The target was the iron-sulfur subunit of ubiquinol-cytochrome c reductase from Bacillales, part of a respiratory electron-transfer complex. The binder was a 63-residue helical minibinder.

Target sequence: MATYIGPLSELEKGEFPKKVSYKVKIKDAWTEQEIEGFVYINKNKEDNSLLIMSPVCTHLGCIVGEAELEMQKTGIRFFCPCHEGQYDEYGINVGGPPPRPLDIFDSYIQDGNVYIAVLSPIKREE

Starting binder sequence: GEPLTPEEREELYLYLQYSMEVVGLSESQARQNFQNYLQLPKEERRRMYERMLERLRAYRRRQ

The predicted pose of the binder on its target:
Amino acid sequence: MATYIGPLSELEKGEFPKKVSYKVKIKDAWTEQEIEGFVYINKNKEDNSLLIMSPVCTHLGCIVGEAELEMQKTGIRFFCPCHEGQYDEYGINVGGPPPRPLDIFDSYIQDGNVYIAVLSPIKREE
Amino acid sequence: GEPLTPEEREELYLYLQYSMEVVGLSESQARQNFQNYLQLPKEERRRMYERMLERLRAYRRRQ
């Protein structure tokens, strides 16, 4: 399922990493509902492409937030409140119980608009 | 699920404050994470509760 996250020109501007919200309509056998999610986005070092990261902690699936400024001084950028999982600005696990980096999404760009498959995150290796 | 116990409601209250103020999550995201917290062994929950309280108090003092 392809989910719109915004125009490329806007996603490439500003400070990184950034938090970008999306909405998706979910239809199952019993219900139809709209849920809100988000991704963290940075730029890949090698080619400056968008690095689109899932906020789902790789330990037990909690949603990670941004680390407080004091933690950021030590290189921690994302923090999971469930078991204190810690990730850097590229979603690499740097502390706590997470066994691997945050998953990422491939993006599909059409007419300057960026889409991701929110149900198909790609695991990154330790 | 069953309704939250009084102890679990107290844990939820702290969990929401910590997750929203310190970690920057929305209420719905914090509530989703709380369901995972409830699956932890009771002793682990107690230790995390104490740590969250300590971090929240320290964060508030720095504000």
């Amino acid at each position: 399922m392809a989910t719109y996250i915004g125009p490329l020109s806007e996603l490439e501007k500003g400070e990184f990493p950034k938090k970008v919200s999306y909405k998706v309509k979910i239809k199952d056998a019993w219900t139809e509902q709209e849920i809100e999610g988000f991704v963290y986005i940075n730029k890949n070092k090698e080619d400056n492409s968008l690095l689109i990261m899932s906020p789902v902690c790789t330990h037990l699936g909690c949603i990670v937030g941004e680390a407080e400024l004091e933690m950021q001084k030590t290189g921690i950028r994302f923090f999971c409140p469930c078991h204190e999982g810690q990730y850097d600005e590229y979603g690499i696990n740097v502390g706590g119980p997470p066994p691997r980096p945050l998953d990422i999404f491939d993006s599909y760009i059409q007419d300057g608009n960026v889409y991701i498959a929110v149900l198909s995150p790609i695991k990154r290796e330790e | 699920g069953e309704p939250l116990t009084p102890e679990e409601r107290e844990e939820l209250y702290l969990y929401l404050q910590y997750s929203m103020e310190v970690v920057g999550l929305s209420e719905s995201q914090a509530r989703q994470n709380f369901q995972n917290y409830l699956q932890l062994p009771k002793e682990e929950r107690r230790r995390m509760y104490e740590r969250m309280l300590e971090r929240l108090r320290a964060y508030r003092r720095r504000q």

The site consisted mostly of target loops, chiefly L60 to E66 and P81 to H83. Alongside them, the target offered nonpolar F38, M71 and F79, acidic E68, E70 and E84, and basic K19. Below, target residues are always labelled as such, and all others belong to the binder.

The structures and binding changes described here are computational predictions, not observations. Each mutant was built on and compared with the running best, initially the starting design.

## Mutant 1: N33T

In the N33T mutant, predicted recognition of the target was far poorer than in the running best. N33, in helix 2, had nestled against target C62, I63 and C82 and hydrogen-bonded to the backbone of target I63. The mutant could not be placed reliably. Threonine is polar too, but probably too short to make that bond.

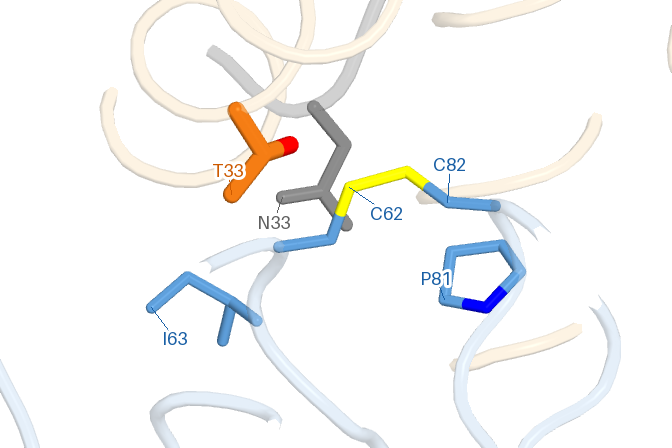
N33T beside target C62, I63, P81 and C82, with the old side chain gray, the new one orange and target residues blue. Dashes in these pictures mark polar contacts in a single prediction; the text follows the consensus of the predictions, so the two can differ.

## Mutant 2: L25A

Our model estimated that L25A greatly diminished binding. From the loop after helix 1, L25 had rested on target G65 and P81. No dependable complex emerged with alanine, whose lone methyl group presumably could not cover the same surface.

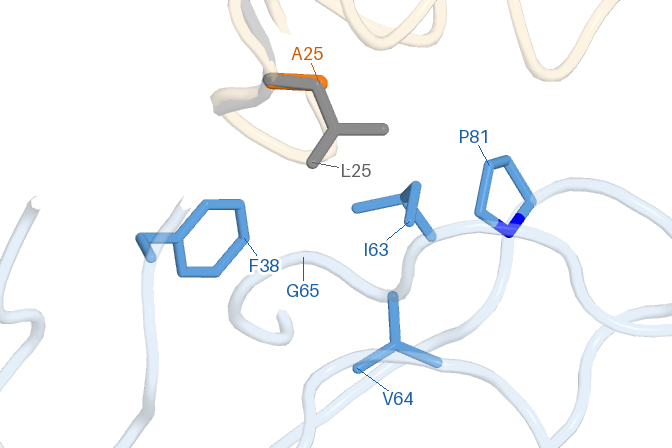
L25A laid onto the earlier design's pose, with target F38, I63, V64, G65 and P81.

## Mutant 3: M48L

Of the two, the running best and the M48L mutant, neither was clearly the better predicted binder. In helix 3, methionine had contacted target C82 and H83, whereas leucine leaned on target E84. The exchange seemed roughly even, and methionine stayed.

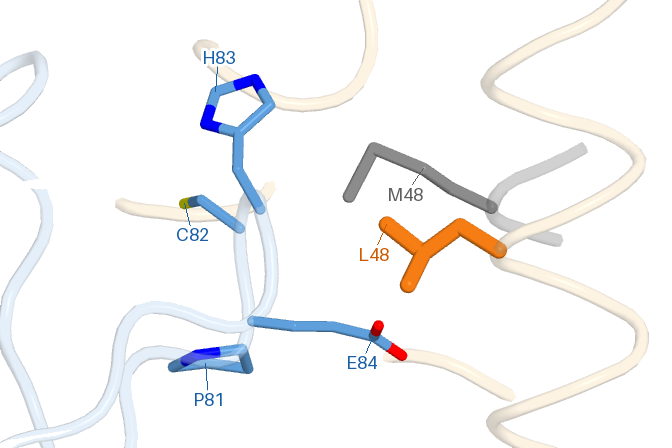
M48L with target P81, C82, H83 and E84.

## Mutant 4: S19T

In silico, the S19T mutant's affinity declined relative to the running best. S19, in helix 1, had only grazed target P81, and the mutant's placement was uncertain. So faint a contact explained little, although threonine's branching next to the backbone may have suited the helix poorly.

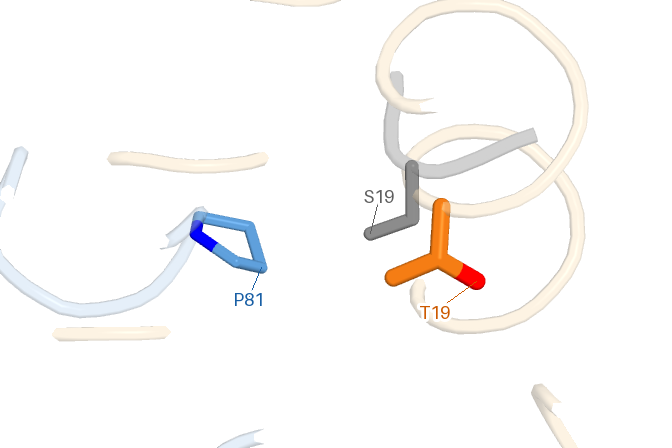
S19T beside target P81.

## Mutant 5: V22R

The predicted consequence of V22R was weakened binding. V22, in helix 1, had lain against target E68. Arginine can pair with glutamate, but no trustworthy arrangement emerged to support such a pairing. A nearby opposite charge was apparently not enough.

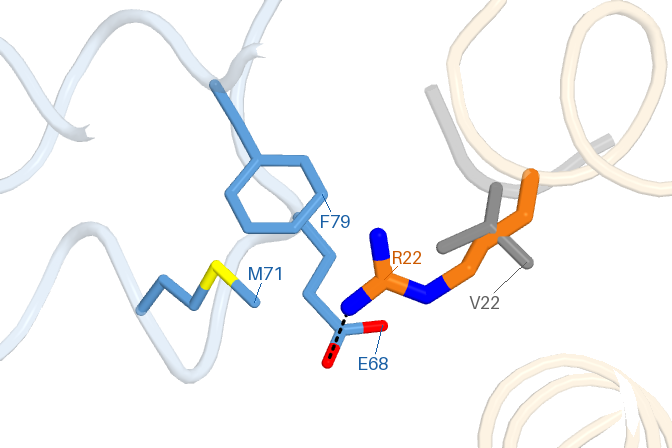
V22R with target E68, M71 and F79.

## Mutant 6: N33V

In the N33V mutant, modelled recognition of the target was far poorer than in the running best, and the binding mode was unresolved. Valine resembles threonine in shape, but its side chain cannot hydrogen-bond. Together, the two changes suggested that the backbone of target I63 called for the reach and polarity of asparagine's amide.

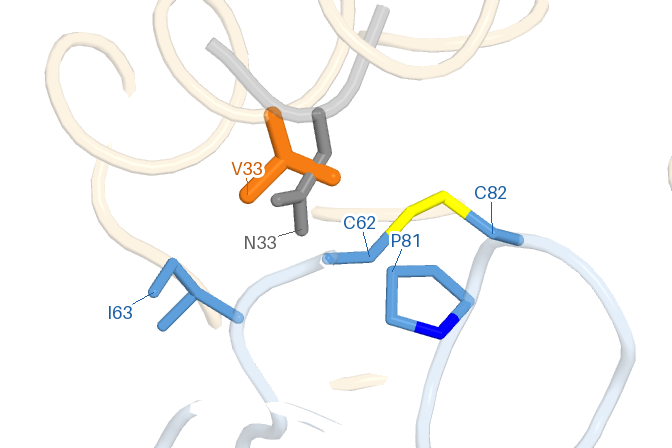
N33V with target C62, I63, P81 and C82.

## Mutant 7: Y15M, L25W, M48Y and R51H

Our model estimated that Y15M, L25W, M48Y and R51H together sharply diminished binding. Y15, in helix 1, had brushed target P81 and C82, while L25 and M48 had packed against the target loops. R51, in helix 3, had formed a salt bridge with target E84. The new contacts could not be established. Crowding by larger rings or loss of charge was plausible, but no single change could be blamed.

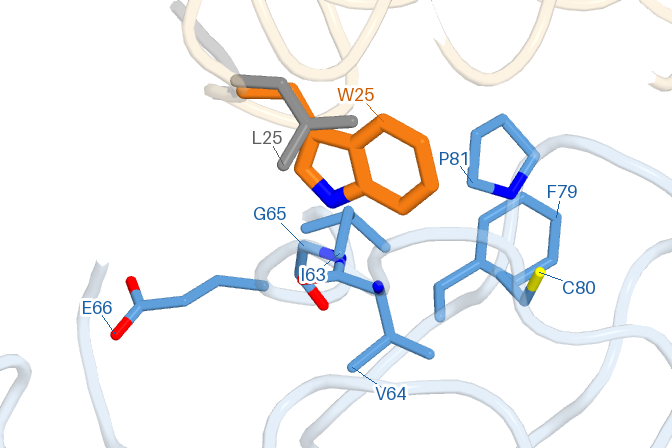
L25W laid onto the earlier design's pose, with target I63 to E66 and F79 to P81.

## Mutant 8: R51N

Between the running best and the R51N mutant, the better predicted binder was the running best. Arginine had both leaned on target E84 and paired with its charge. The mutant had no convincing placement, but short, neutral asparagine cannot form a salt bridge, which likely accounted for the decline.

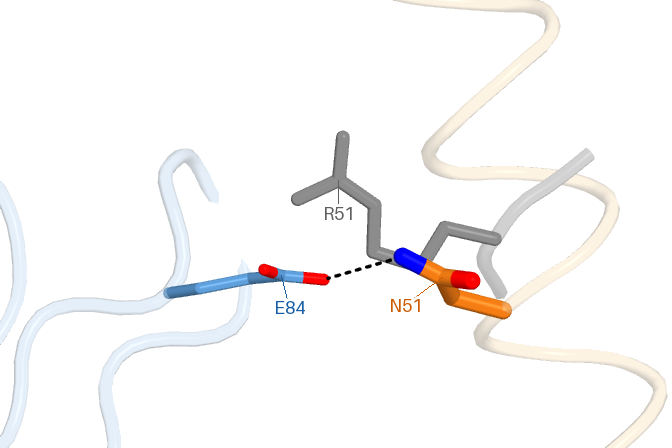
R51N beside target E84.

## Mutant 9: Y59N

The Y59N mutant's computed affinity fell below that of the running best. Y59, in helix 3, had scarcely reached target E68, and the mutant's position on the target was unclear. The contacts offered no good explanation, though asparagine is generally a poor helix former.

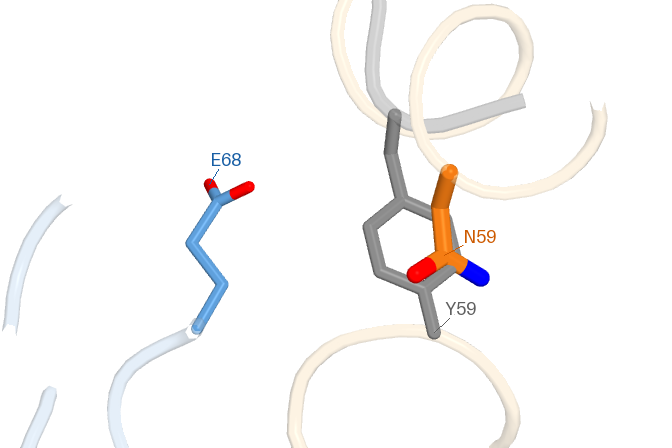
Y59N beside target E68.

## Mutant 10: Q29L

The modelled consequence of Q29L was weaker binding, so the starting design remained the running best. Q29, in helix 2, had sat against target F38 and I63. Leucine is chemically compatible with such nonpolar neighbours, yet it gave no reliable complex, suggesting that hydrophobicity alone did not ensure a fit.

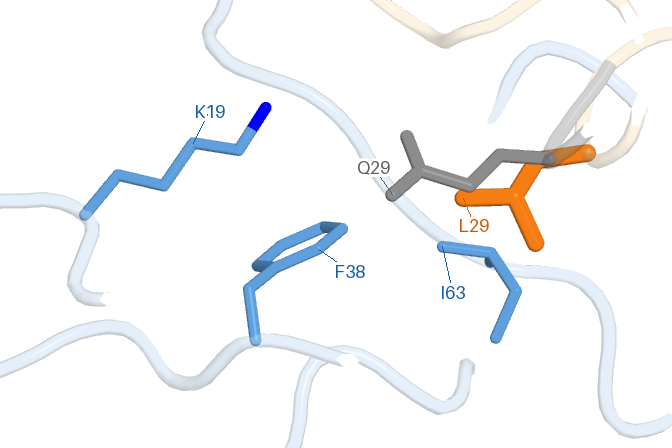
Q29L with target K19, F38 and I63.

## Mutant 11: Y15F

In the Y15F mutant, predicted recognition of the target was greatly improved, making it the new running best. The change removed only a hydroxyl group from helix 1. Tyrosine had lightly touched target P81 and C82, and phenylalanine skimmed just the latter. Elsewhere, Y59 settled onto target E68, V22 lost its contact with that residue, and Q29 left target I63.

These shifts did not readily explain so large a gain. Possibly the hydroxyl had been costly to shield from water, or its removal let the helices seat differently.

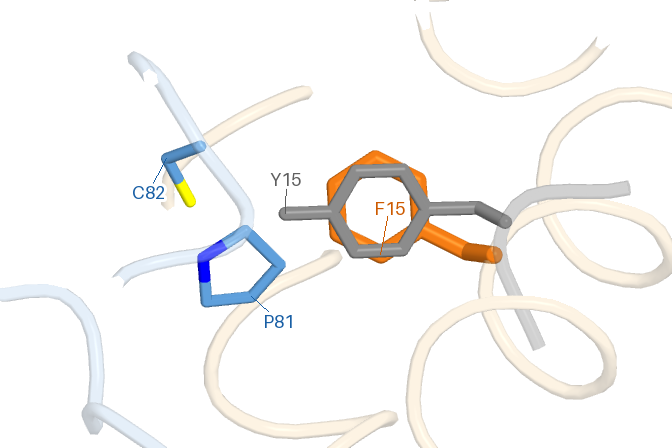
Y15F with target P81 and C82.

## Mutant 12: R51N

Our model estimated that R51N, now on the design carrying Y15F, again diminished binding. This time the new contacts could be read: the salt bridge to target E84 was gone, and asparagine hardly reached that residue. A loss in both backgrounds strengthened the inference that the charge pair mattered.

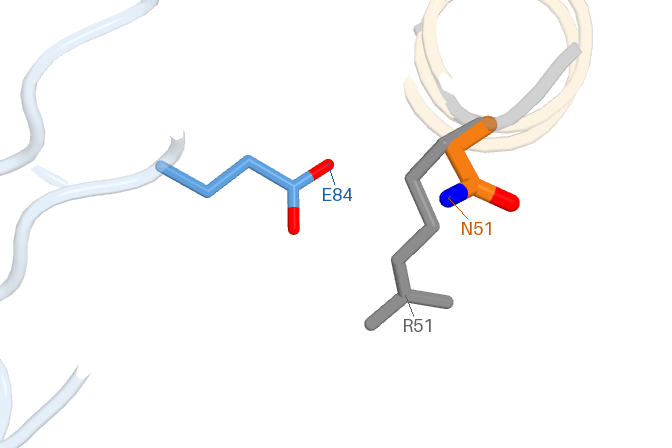
R51N beside target E84, with the old binder laid onto the new pose.

## Mutant 13: M48I

Of the running best and the M48I mutant, the better predicted binder was by far the mutant, and the change was carried forward with Y15F. Isoleucine kept methionine's contacts with target C82 and H83. Farther away, the backbone of G24 gained a hydrogen bond to target K19 and L25 met target F38, while V23 lost a contact with target F79.

Since leucine had brought no gain in the starting design, shape probably mattered more than hydrophobicity. Isoleucine may have filled methionine's niche with less flexibility to give up.

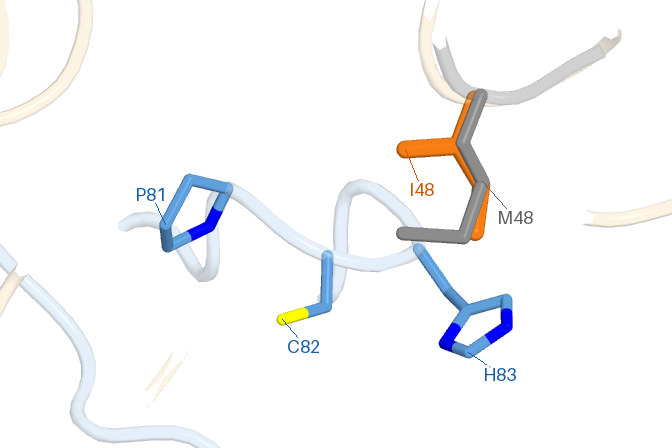
M48I with target P81, C82 and H83.

## Mutant 14: Y37F

In silico, the Y37F mutant's affinity declined relative to the running best. Neither ring at this helix 2 position made lasting contact with the target, so the interface did not explain the loss. The hydroxyl may instead have supported the binder's own fold.

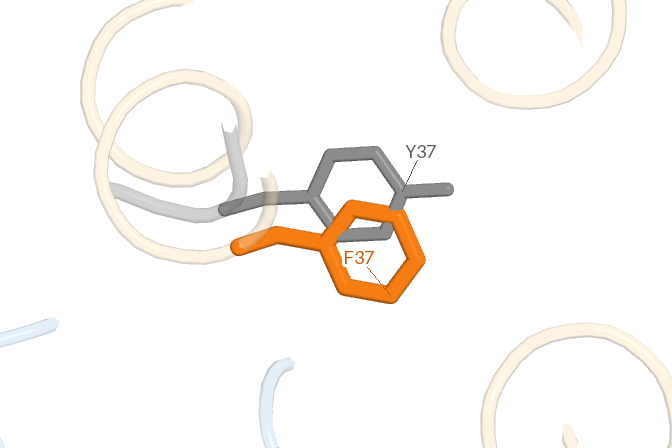
Y37F, with no target residue close enough to be drawn.

## Mutant 15: V23L, N36K, Q39K and L53R

The predicted consequence of combining V23L, N36K, Q39K and L53R was strengthened binding, and all four entered the running best. At the end of helix 1, L23 retained valine's contact with target G65 and its backbone-to-backbone hydrogen bond with target E66, while also reaching target F79 and P81. In helix 2, K36 stayed against target C62 but traded asparagine's hydrogen bond to the backbone of target G61 for packing against that residue.

Positions 39, in helix 2, and 53, in helix 3, had no consistent target contact before or after, and L25 lost a contact with target I63. Leucine's longer nonpolar reach may have helped, but no change was tested alone.

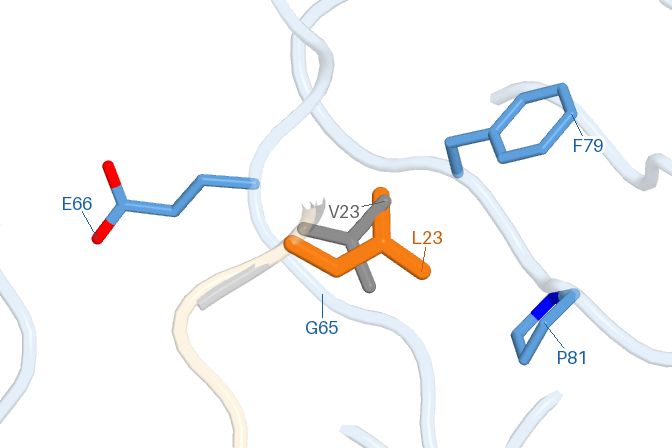
V23L with target G65, E66, F79 and P81.

## Mutant 16: Q29F

In the Q29F mutant, predicted recognition of the target was about equal to that of the running best, so glutamine was kept. Phenylalanine preserved the contact with target F38 and added target I63. V22 regained target E68, while R55, in helix 3, lost target F79. These shifts may have cancelled out. As with leucine, a more hydrophobic residue here brought no advantage.

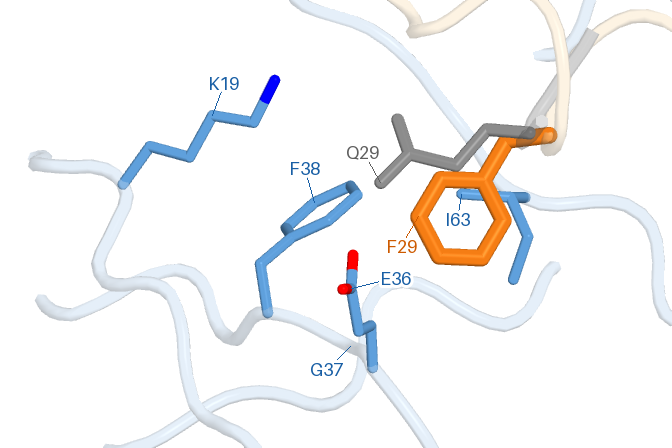
Q29F with target K19, E36, G37, F38 and I63.

## Mutant 17: S19L, L23Y, L25M and L56Y

Our model estimated that S19L, L23Y, L25M and L56Y together severely diminished binding, and none was kept. L19 pressed on target P81, which serine had only grazed. Y23 lay against target G65, E66 and F79 but lost target P81 and the backbone hydrogen bond to target E66. Loop position 25 shifted from target F38 and G65 to target V64 and P81.

Position 56, in helix 3, still had no stable target contact. Elsewhere, Q32 gained target I63 and Y18 lost target F79. Added bulk may have displaced the end of helix 1, though the individual effects could not be separated.

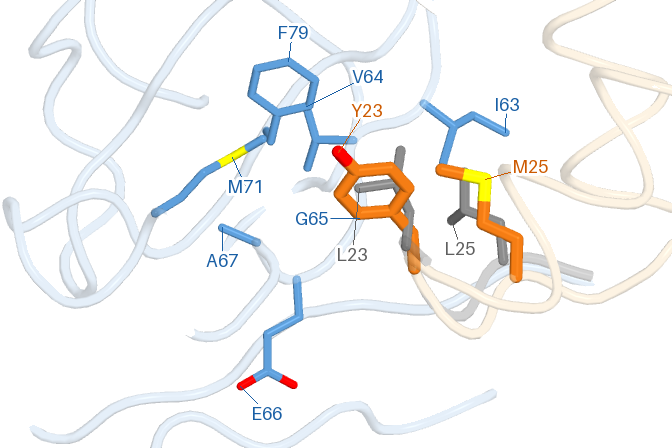
L23Y and L25M with target I63 to A67, M71 and F79.

## The final design and what the target favored

The best design overall was mutant 15, carrying Y15F, V23L, N36K, Q39K, M48I and L53R. It was predicted to bind far better than the starting design, and its interface was modelled with confidence.

Final binder sequence: GEPLTPEEREELYLFLQYSMEVLGLSESQARQNFQKYLKLPKEERRRIYERMRERLRAYRRRQ

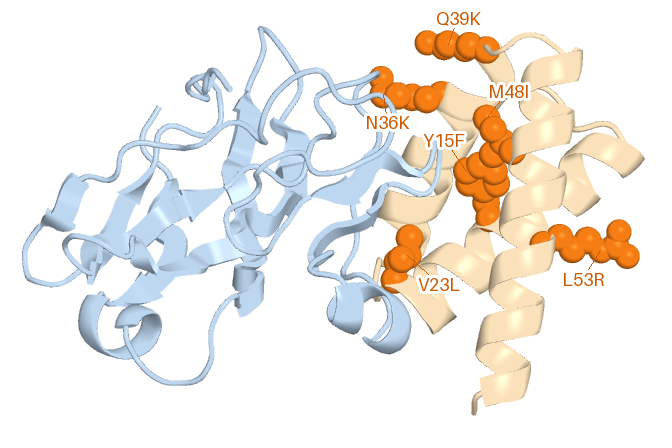
The whole final complex, with the target pale blue, the binder pale orange and side chains that differ from the start as orange spheres.

The predictions favored closely fitting nonpolar side chains against the target's loops. The clearest gains came from phenylalanine at 15 and isoleucine at 48, which finally rested on target C82 and H83, respectively. Leucine was favored at 25, over target F38 and G65. L23, by target F79 and P81, and K36, by target G61 and C62, were supported only as part of a group. Y18, L40 and M52 added packing but were never varied.

The favored polar anchors were asparagine at 33, bonded to the backbone of target I63, and arginine at 51, paired with target E84. The final model also held backbone hydrogen bonds from L23 and G24 to target E66 and K19, and untested salt bridges from R55 and R62 to target E84 and E68.

The predictions argued against threonine or valine at 33, trimming 25 to alanine, removing the charge at 51, and introducing several bulky residues at once. They gave no reason to make position 29 hydrophobic, and they favored keeping S19, V22, Y37 and Y59 over the replacements tried, even where contact with the target was slight or absent.